# Reading a minibinder's interface with barstar

The target is barstar, the barnase inhibitor, from Janibacter: MGLYVKYNVGVAGLIAVADIAFPELMEVDGLVFIKARYAGFSQKTLDDWRERLGDDGAALARVVNNFVVWDELDVDGDGDDISDVMAAEFIAECWRARAAADFPDRNIVVEVVDQYGPTVVMYEPNV

The starting design is a 65-residue minibinder: SVQELIVQALETADELKATDARFQEYEAAGEENSEIGRMLAKRIGQLIDRAESLFLSAFSQLFNN

Computed backbone of the complex, before any changes:
């Protein structure tokens, strides 16, 4: 297991892992979002979510800022539950570092939740 | 500590992205084999090796502590 990344990921794979682990962040209307994920939402979809969620900024951030391991990684059909959780926890630590570096004065929370398998979410609880 | 390794990995990844962006500009201009283009390519290789080492160390420390 420990040498899988060394022999199978390669240079392009490592760059892709870095983009997953340390995504570019942006601030919109006082909320922190992962830029690539925010850009993936149409304005209509964002408006629908904002209306549905009310003014709950933390909930909106959780809708945008999530990484569902089973959806995002090409795991085998059986899913190795231990490896999936370890991947989610490692990604979560990396997101915490990115958020702290970019927004050191904010209280940005990153959690691993059990939602369709291990899922990393990032939000700010009092916004 | 794990947090220190992850911060170093973050810094390495940021430099890698910036260096790769510069190299892509040289490549688009047909200058990938210029003195600067070759230096950028060499630095990219160094940064990738460092990032891999930091990720493996951080992962190992996070779960084997």

The site on the target is a mostly helical, hydrophobic patch formed by V11, L14, M86, F90, C94 and A97, together with F22 from a loop. The target's charged D19, E89, E93 and R98 lie alongside, and the binder meets this surface with two helices.

All structures and outcomes here are computed, and none has been checked by experiment. Each variant is compared with its parent, the best design up to that point, and every change is made in the binder.

## 1. A9F and L62M

In the binder's first helix, A9 rests against target F22, while L62 in the second meets target F90 and E93. What happens when A9F and L62M are made together?

Predicted binding is greatly reduced, and the binder has no reliable placement. Phenylalanine may crowd a space suited to alanine, or flexible methionine may pack less well than leucine, but the two effects cannot be separated.

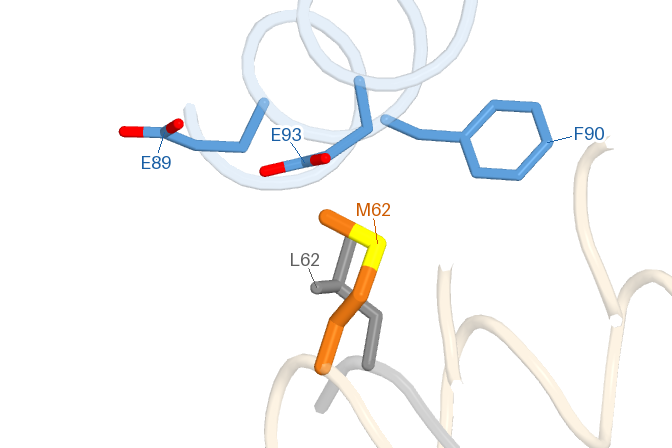
Binder change L62M near target E89, F90 and E93, with the old side chain in gray, the new one in orange and target residues in blue. Here and below, any dashes link polar atoms that lie close in one sampled model; a bond that most other predictions lack is treated as absent in the text.

## 2. A58L

Binder A58, in the second helix, only grazes target F90. How does the larger side chain of A58L fare?

It sharply reduces predicted binding and leaves the arrangement of the complex uncertain. A light contact need not mean spare room: alanine probably lets the helix approach the target more closely than leucine can.

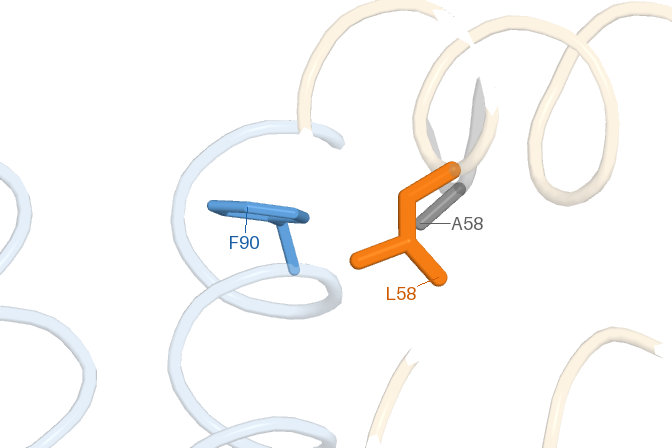
Binder change A58L beside target F90.

## 3. D14Q

Binder D14, in the first helix, forms a salt bridge with target R98. What follows when D14Q makes it neutral but still polar?

Predicted binding is reduced. Glutamine hardly reaches target R98, although binder I6 gains contact with target A97. The likely cost is the lost attraction between opposite charges.

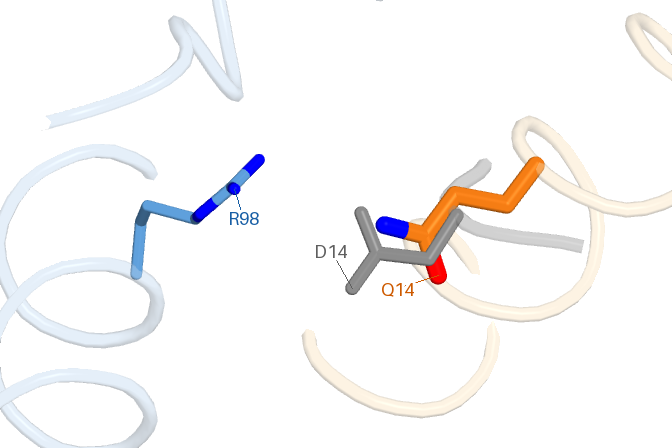
Binder change D14Q beside target R98.

## 4. F55N

The ring of binder F55, in the second helix, lies against target L14, F22 and F90. What does F55N do there?

The variant shows greatly reduced predicted binding, with no dependable bound structure. Asparagine is smaller and polar, so it probably fills the space poorly and finds few hydrogen-bond partners among these nonpolar side chains.

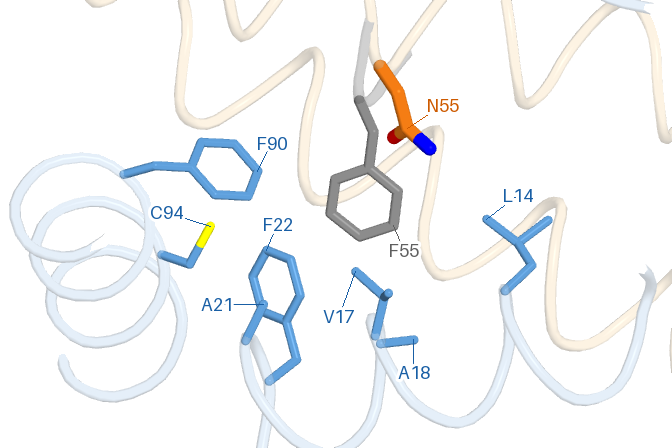
Binder change F55N among target residues including L14, F22 and F90.

## 5. L10K

From the first helix, binder L10 touches target F22, A97 and R98. How does the long, charged side chain of L10K compare?

Predicted binding is reduced, and the binder's position becomes unclear. Leucine can lie against both an aromatic ring and the hydrocarbon part of arginine. Lysine plausibly pays for bringing a positive charge into that space, close to target R98.

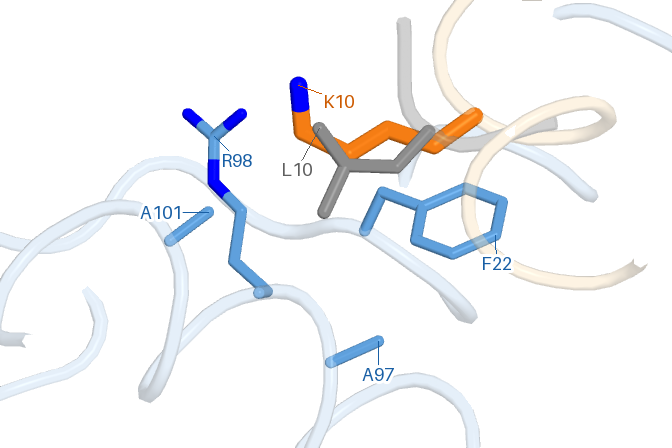
Binder change L10K near target F22, A97, R98 and A101.

## 6. F55R

Arginine is large and ends in a flat, charged group. What happens when F55R substitutes it for the binder ring that meets target L14, F22 and F90?

Predicted binding is much reduced, and no trustworthy pose emerges. Size alone seems insufficient, presumably because taking a charge out of water and into a hydrophobic patch is costly.

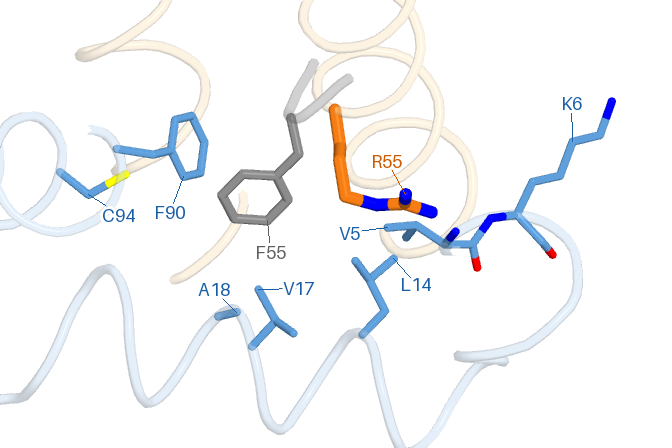
Binder change F55R, laid onto the parent's pose, near target residues including L14, V17 and F90.

## 7. L10Q and F63M

Binder L10 contacts target F22, A97 and R98, and binder F63, at the end of the second helix, contacts target M86 and E89. What comes of combining L10Q with F63M?

The pair reduces predicted binding. Glutamine stays against target F22 and R98 and hydrogen-bonds to the R98 backbone, but loses A97. Methionine keeps only target M86. The new hydrogen bond apparently does not repay the lost packing, though either change could be responsible.

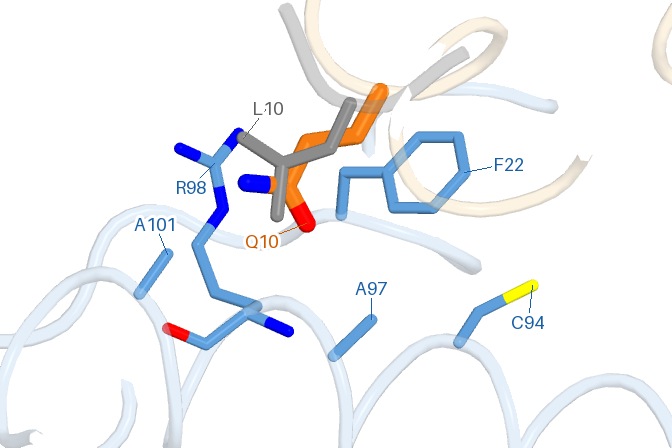
Binder change L10Q near target residues including F22, A97 and R98.

## 8. I6H

Binder I6, early in the first helix, sits against target F22, E93 and C94. What is the effect of I6H?

Predicted binding is reduced, and the new contacts cannot be assigned with confidence. Histidine is flatter and more polar than isoleucine, which may make it a poorer match for target F22 and C94.

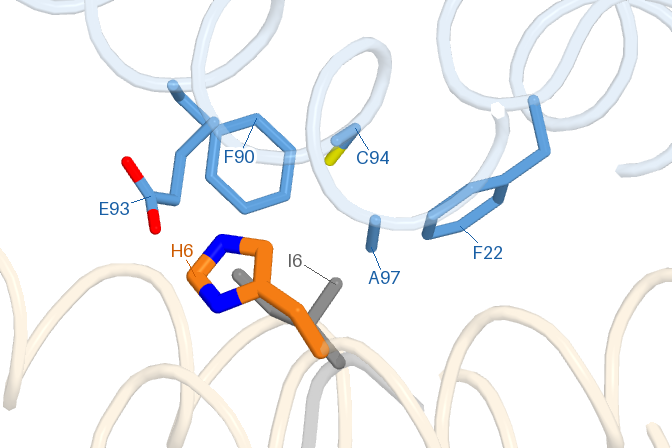
Binder change I6H near target residues including F22, E93 and C94.

## 9. F55D

F55D puts a short acidic side chain where the binder's phenylalanine touches target L14, F22 and F90. How does the interface respond?

Predicted binding is strongly reduced, without a settled placement for the binder. Neutral polar, positive and negative replacements have now fared alike, which points to the loss of hydrophobic packing as their shared problem.

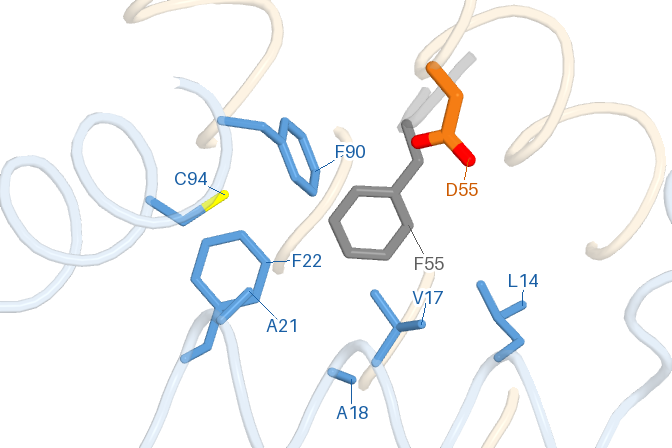
Binder change F55D among target residues including L14, F22 and F90.

## 10. L10Q and D14K

Binder L10 lies against target F22, A97 and R98, while binder D14, a helical turn away, pairs with the same arginine. What do L10Q and D14K do together?

They reduce predicted binding and leave the pose in doubt. Glutamine offers less nonpolar surface, and lysine may turn attraction to target R98 into repulsion. Their separate contributions are unknown.

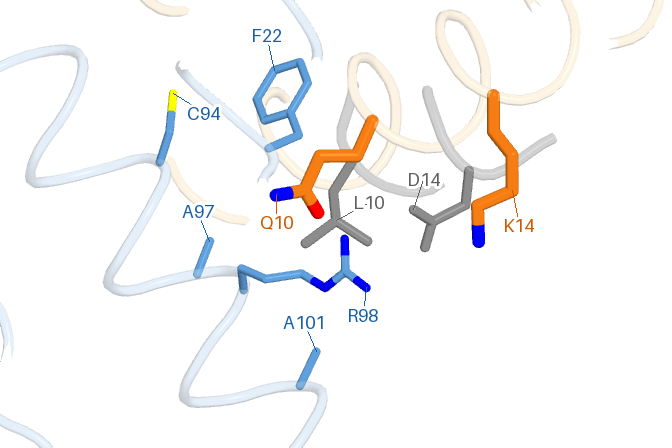
Binder changes L10Q and D14K near target residues including F22, A97 and R98.

## 11. K17Y and F55I

Binder K17, in the first helix, makes a salt bridge with target D19, and binder F55 meets target L14, F22 and F90. Where do K17Y and F55I leave the design?

Predicted binding is about the same, so the starting design remains the parent. Tyrosine hydrogen-bonds to target D19 and to the backbone of target A18 and D19, while isoleucine retains only target F90. Staying hydrophobic may be enough at binder position 55, or the tyrosine's bonds may offset a loss there.

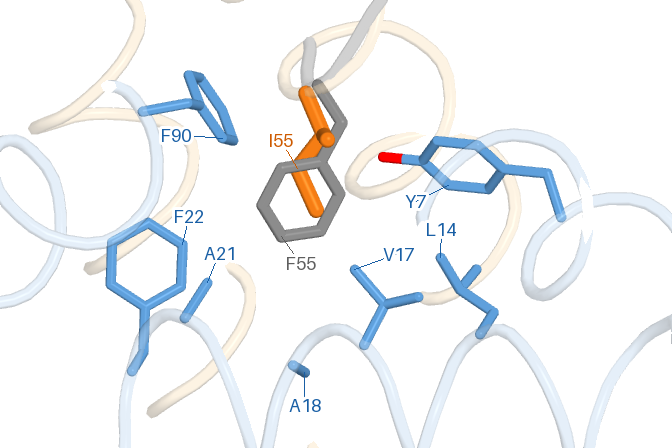
Binder change F55I among target residues including L14, F22 and F90.

## 12. L10K and F59L

Binder F59, in the second helix, covers target M86 and F90. What happens when F59L joins L10K, which replaces the leucine touching target F22, A97 and R98?

Predicted binding is greatly reduced, and the modelled complex is unreliable. L10K alone costs less, which suggests that F59L adds to the damage, perhaps because leucine covers the target less fully than a ring does.

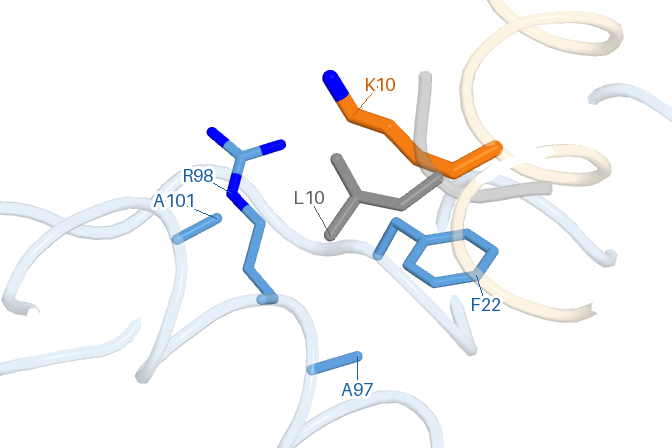
Binder change L10K beside target F22, A97, R98 and A101.

## 13. L62F

Binder L62 rests on target F90 and E93. What does an aromatic ring do here, in L62F?

Predicted binding is improved, and this variant becomes the parent. Phenylalanine keeps those neighbors and also reaches target E89. Elsewhere, binder I6 and A58 settle against target F90, and binder L10 reaches target A101. Binder F59 loses target M86, and binder F63 loses target E89. The broader ring probably covers this target helix better and shifts how the binder sits.

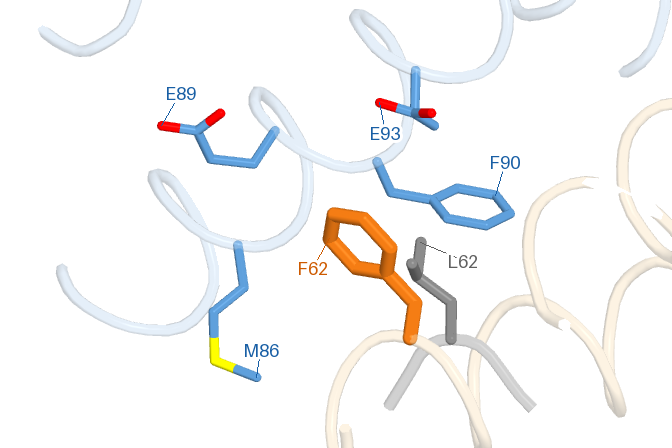
Binder change L62F near target M86, E89, F90 and E93.

## 14. L16V and A58F

In the new parent, L16 of the first helix touches target L14, and binder A58 lies against target F90. What results from shrinking one and enlarging the other with L16V and A58F?

Predicted binding is sharply reduced, with no clear bound arrangement. Crowding at binder position 58 would agree with the A58L result, although the shorter valine may also give up useful contact.

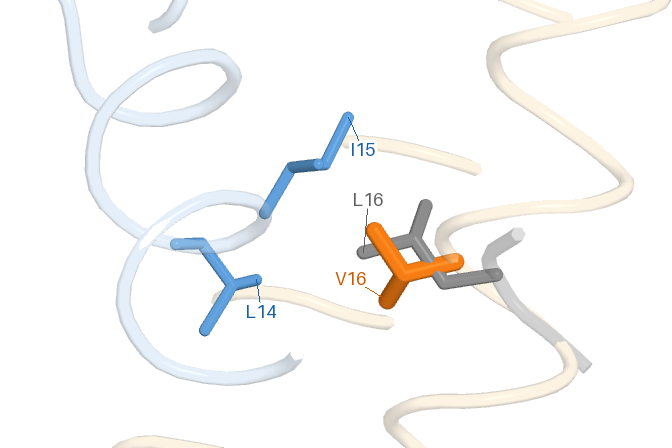
Binder change L16V beside target L14 and I15.

## 15. L10W

Binder L10 now contacts target F22, A97, R98 and A101. How does the much bulkier L10W compare?

Predicted binding is essentially unchanged, and the parent keeps its leucine. Tryptophan holds target F22, R98 and A101, while binder F59 and F63 regain target M86 and E89, respectively. However, binder D14 loses its salt bridge to target R98, and binder F55 loses contact with target A21. A large hydrophobic residue seems acceptable here, with gains and losses roughly cancelling.

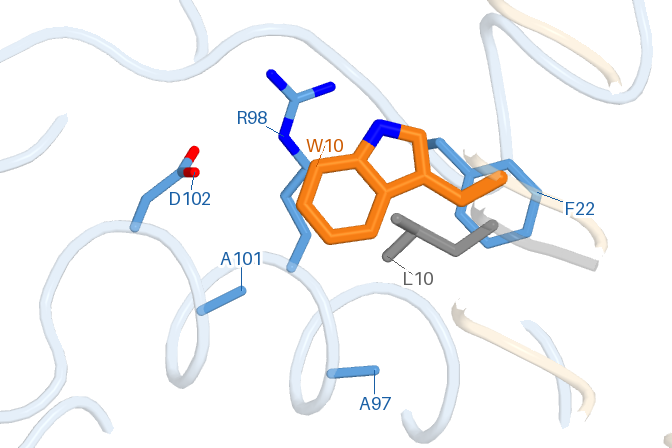
Binder change L10W near target residues including F22, R98 and A101.

## 16. A41S

Binder A41, in the second helix, has no consistent contact with the target. What does adding a hydroxyl through A41S do?

It leaves predicted binding about level and is not carried forward. Serine makes no lasting contact either, so this small change probably has little bearing on the interface.

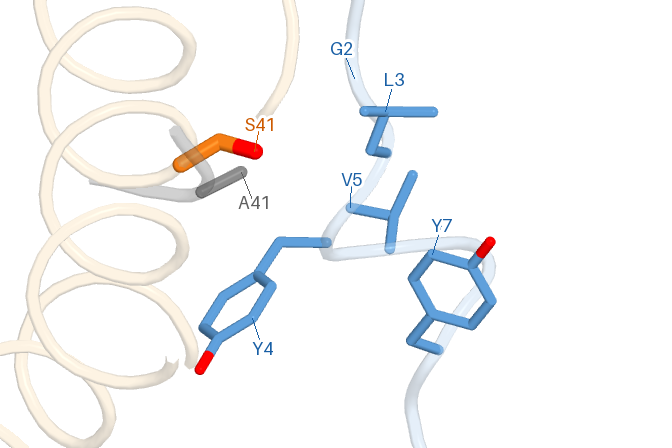
Binder change A41S with target residues including L3, Y4 and V5.

## 17. I48A and F63V

Along the second helix, binder I48 meets target V11 and L14, and binder F63 now meets target M86 and F90. What happens when I48A and F63V make both smaller?

Predicted binding is improved, and both changes pass into the parent. Alanine only brushes target V11 and L14, and valine keeps target M86. Binder L16 gains target I15 and binder I44 gains target V11, while binder Q3 loses a hydrogen bond to target E93. Less bulk may let neighboring residues settle closer, but neither change can be credited alone.

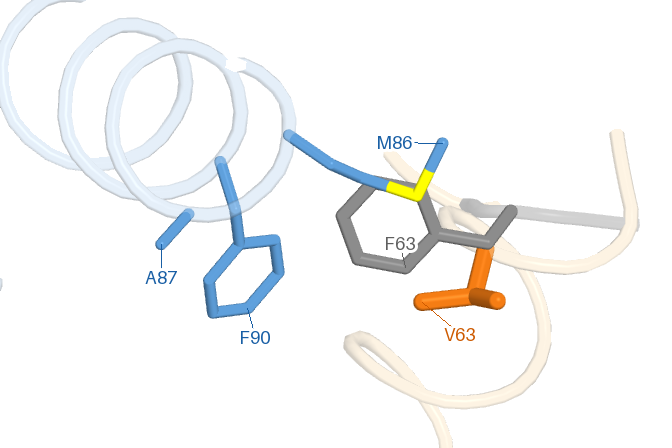
Binder change F63V near target M86, A87 and F90.

## 18. A51F

Binder A51, in the second helix, makes only glancing contact with target L14. How does the large ring of A51F fare?

This change improves predicted binding and is kept. Phenylalanine lies against target V17, A18 and F22, although binder L16 loses target L14. Unlike binder A58, this alanine apparently faces unfilled hydrophobic space that a ring can occupy.

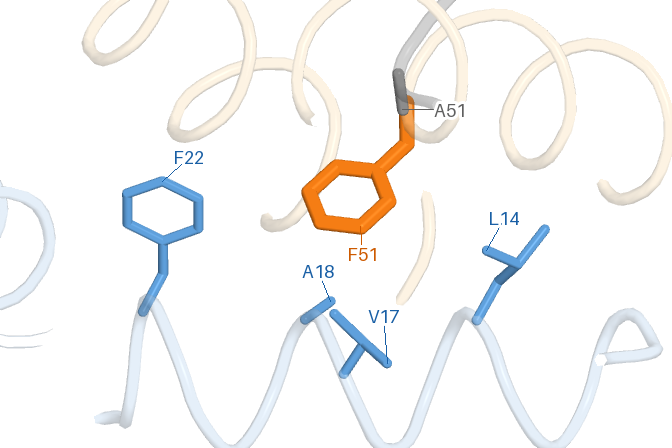
Binder change A51F near target L14, V17, A18 and F22.

## The resulting design

The best design in the series carries I48A, A51F, L62F and F63V: SVQELIVQALETADELKATDARFQEYEAAGEENSEIGRMLAKRIGQLADRFESLFLSAFSQFVNN

Its predicted binding is greatly improved over the start, and its interface is modelled with confidence.

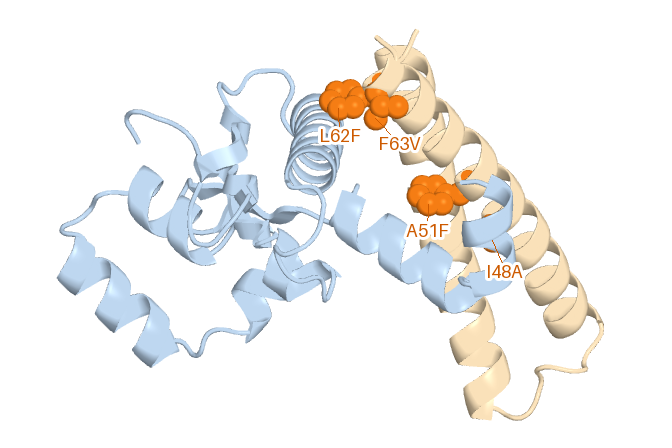
The whole final complex, with the target in pale blue, the binder in pale orange and side chains that differ from the start as orange spheres.

## What this target wants from a binder

The predictions favor a hydrophobic face built around target F22 and F90. On the binder's first helix, I6, A9, L10 and A13 gather around target F22. Binder positions 6 and 10 do best with nonpolar side chains, and position 10 also accepts tryptophan. On the second helix, phenylalanine is favored at 51 and 62, with F55 and F59 completing the aromatic surface. Isoleucine at 55 is tolerated, at least alongside K17Y.

Around this core, the predictions favor an acidic residue at binder position 14, facing target R98. Binder position 17 meets target D19 through a salt bridge, for which hydrogen bonds may substitute. Small side chains matter too: alanine suits binder position 58, and alanine at 48 with valine at 63 is favored as a pair.

The changes to avoid, as far as the predictions show, are polar or charged residues at binder positions 6, 10 and especially 55, loss of the negative charge at 14, and added bulk at 58. Enlarging binder A9 or shrinking binder F59 also looks risky, though each is tried only alongside another change.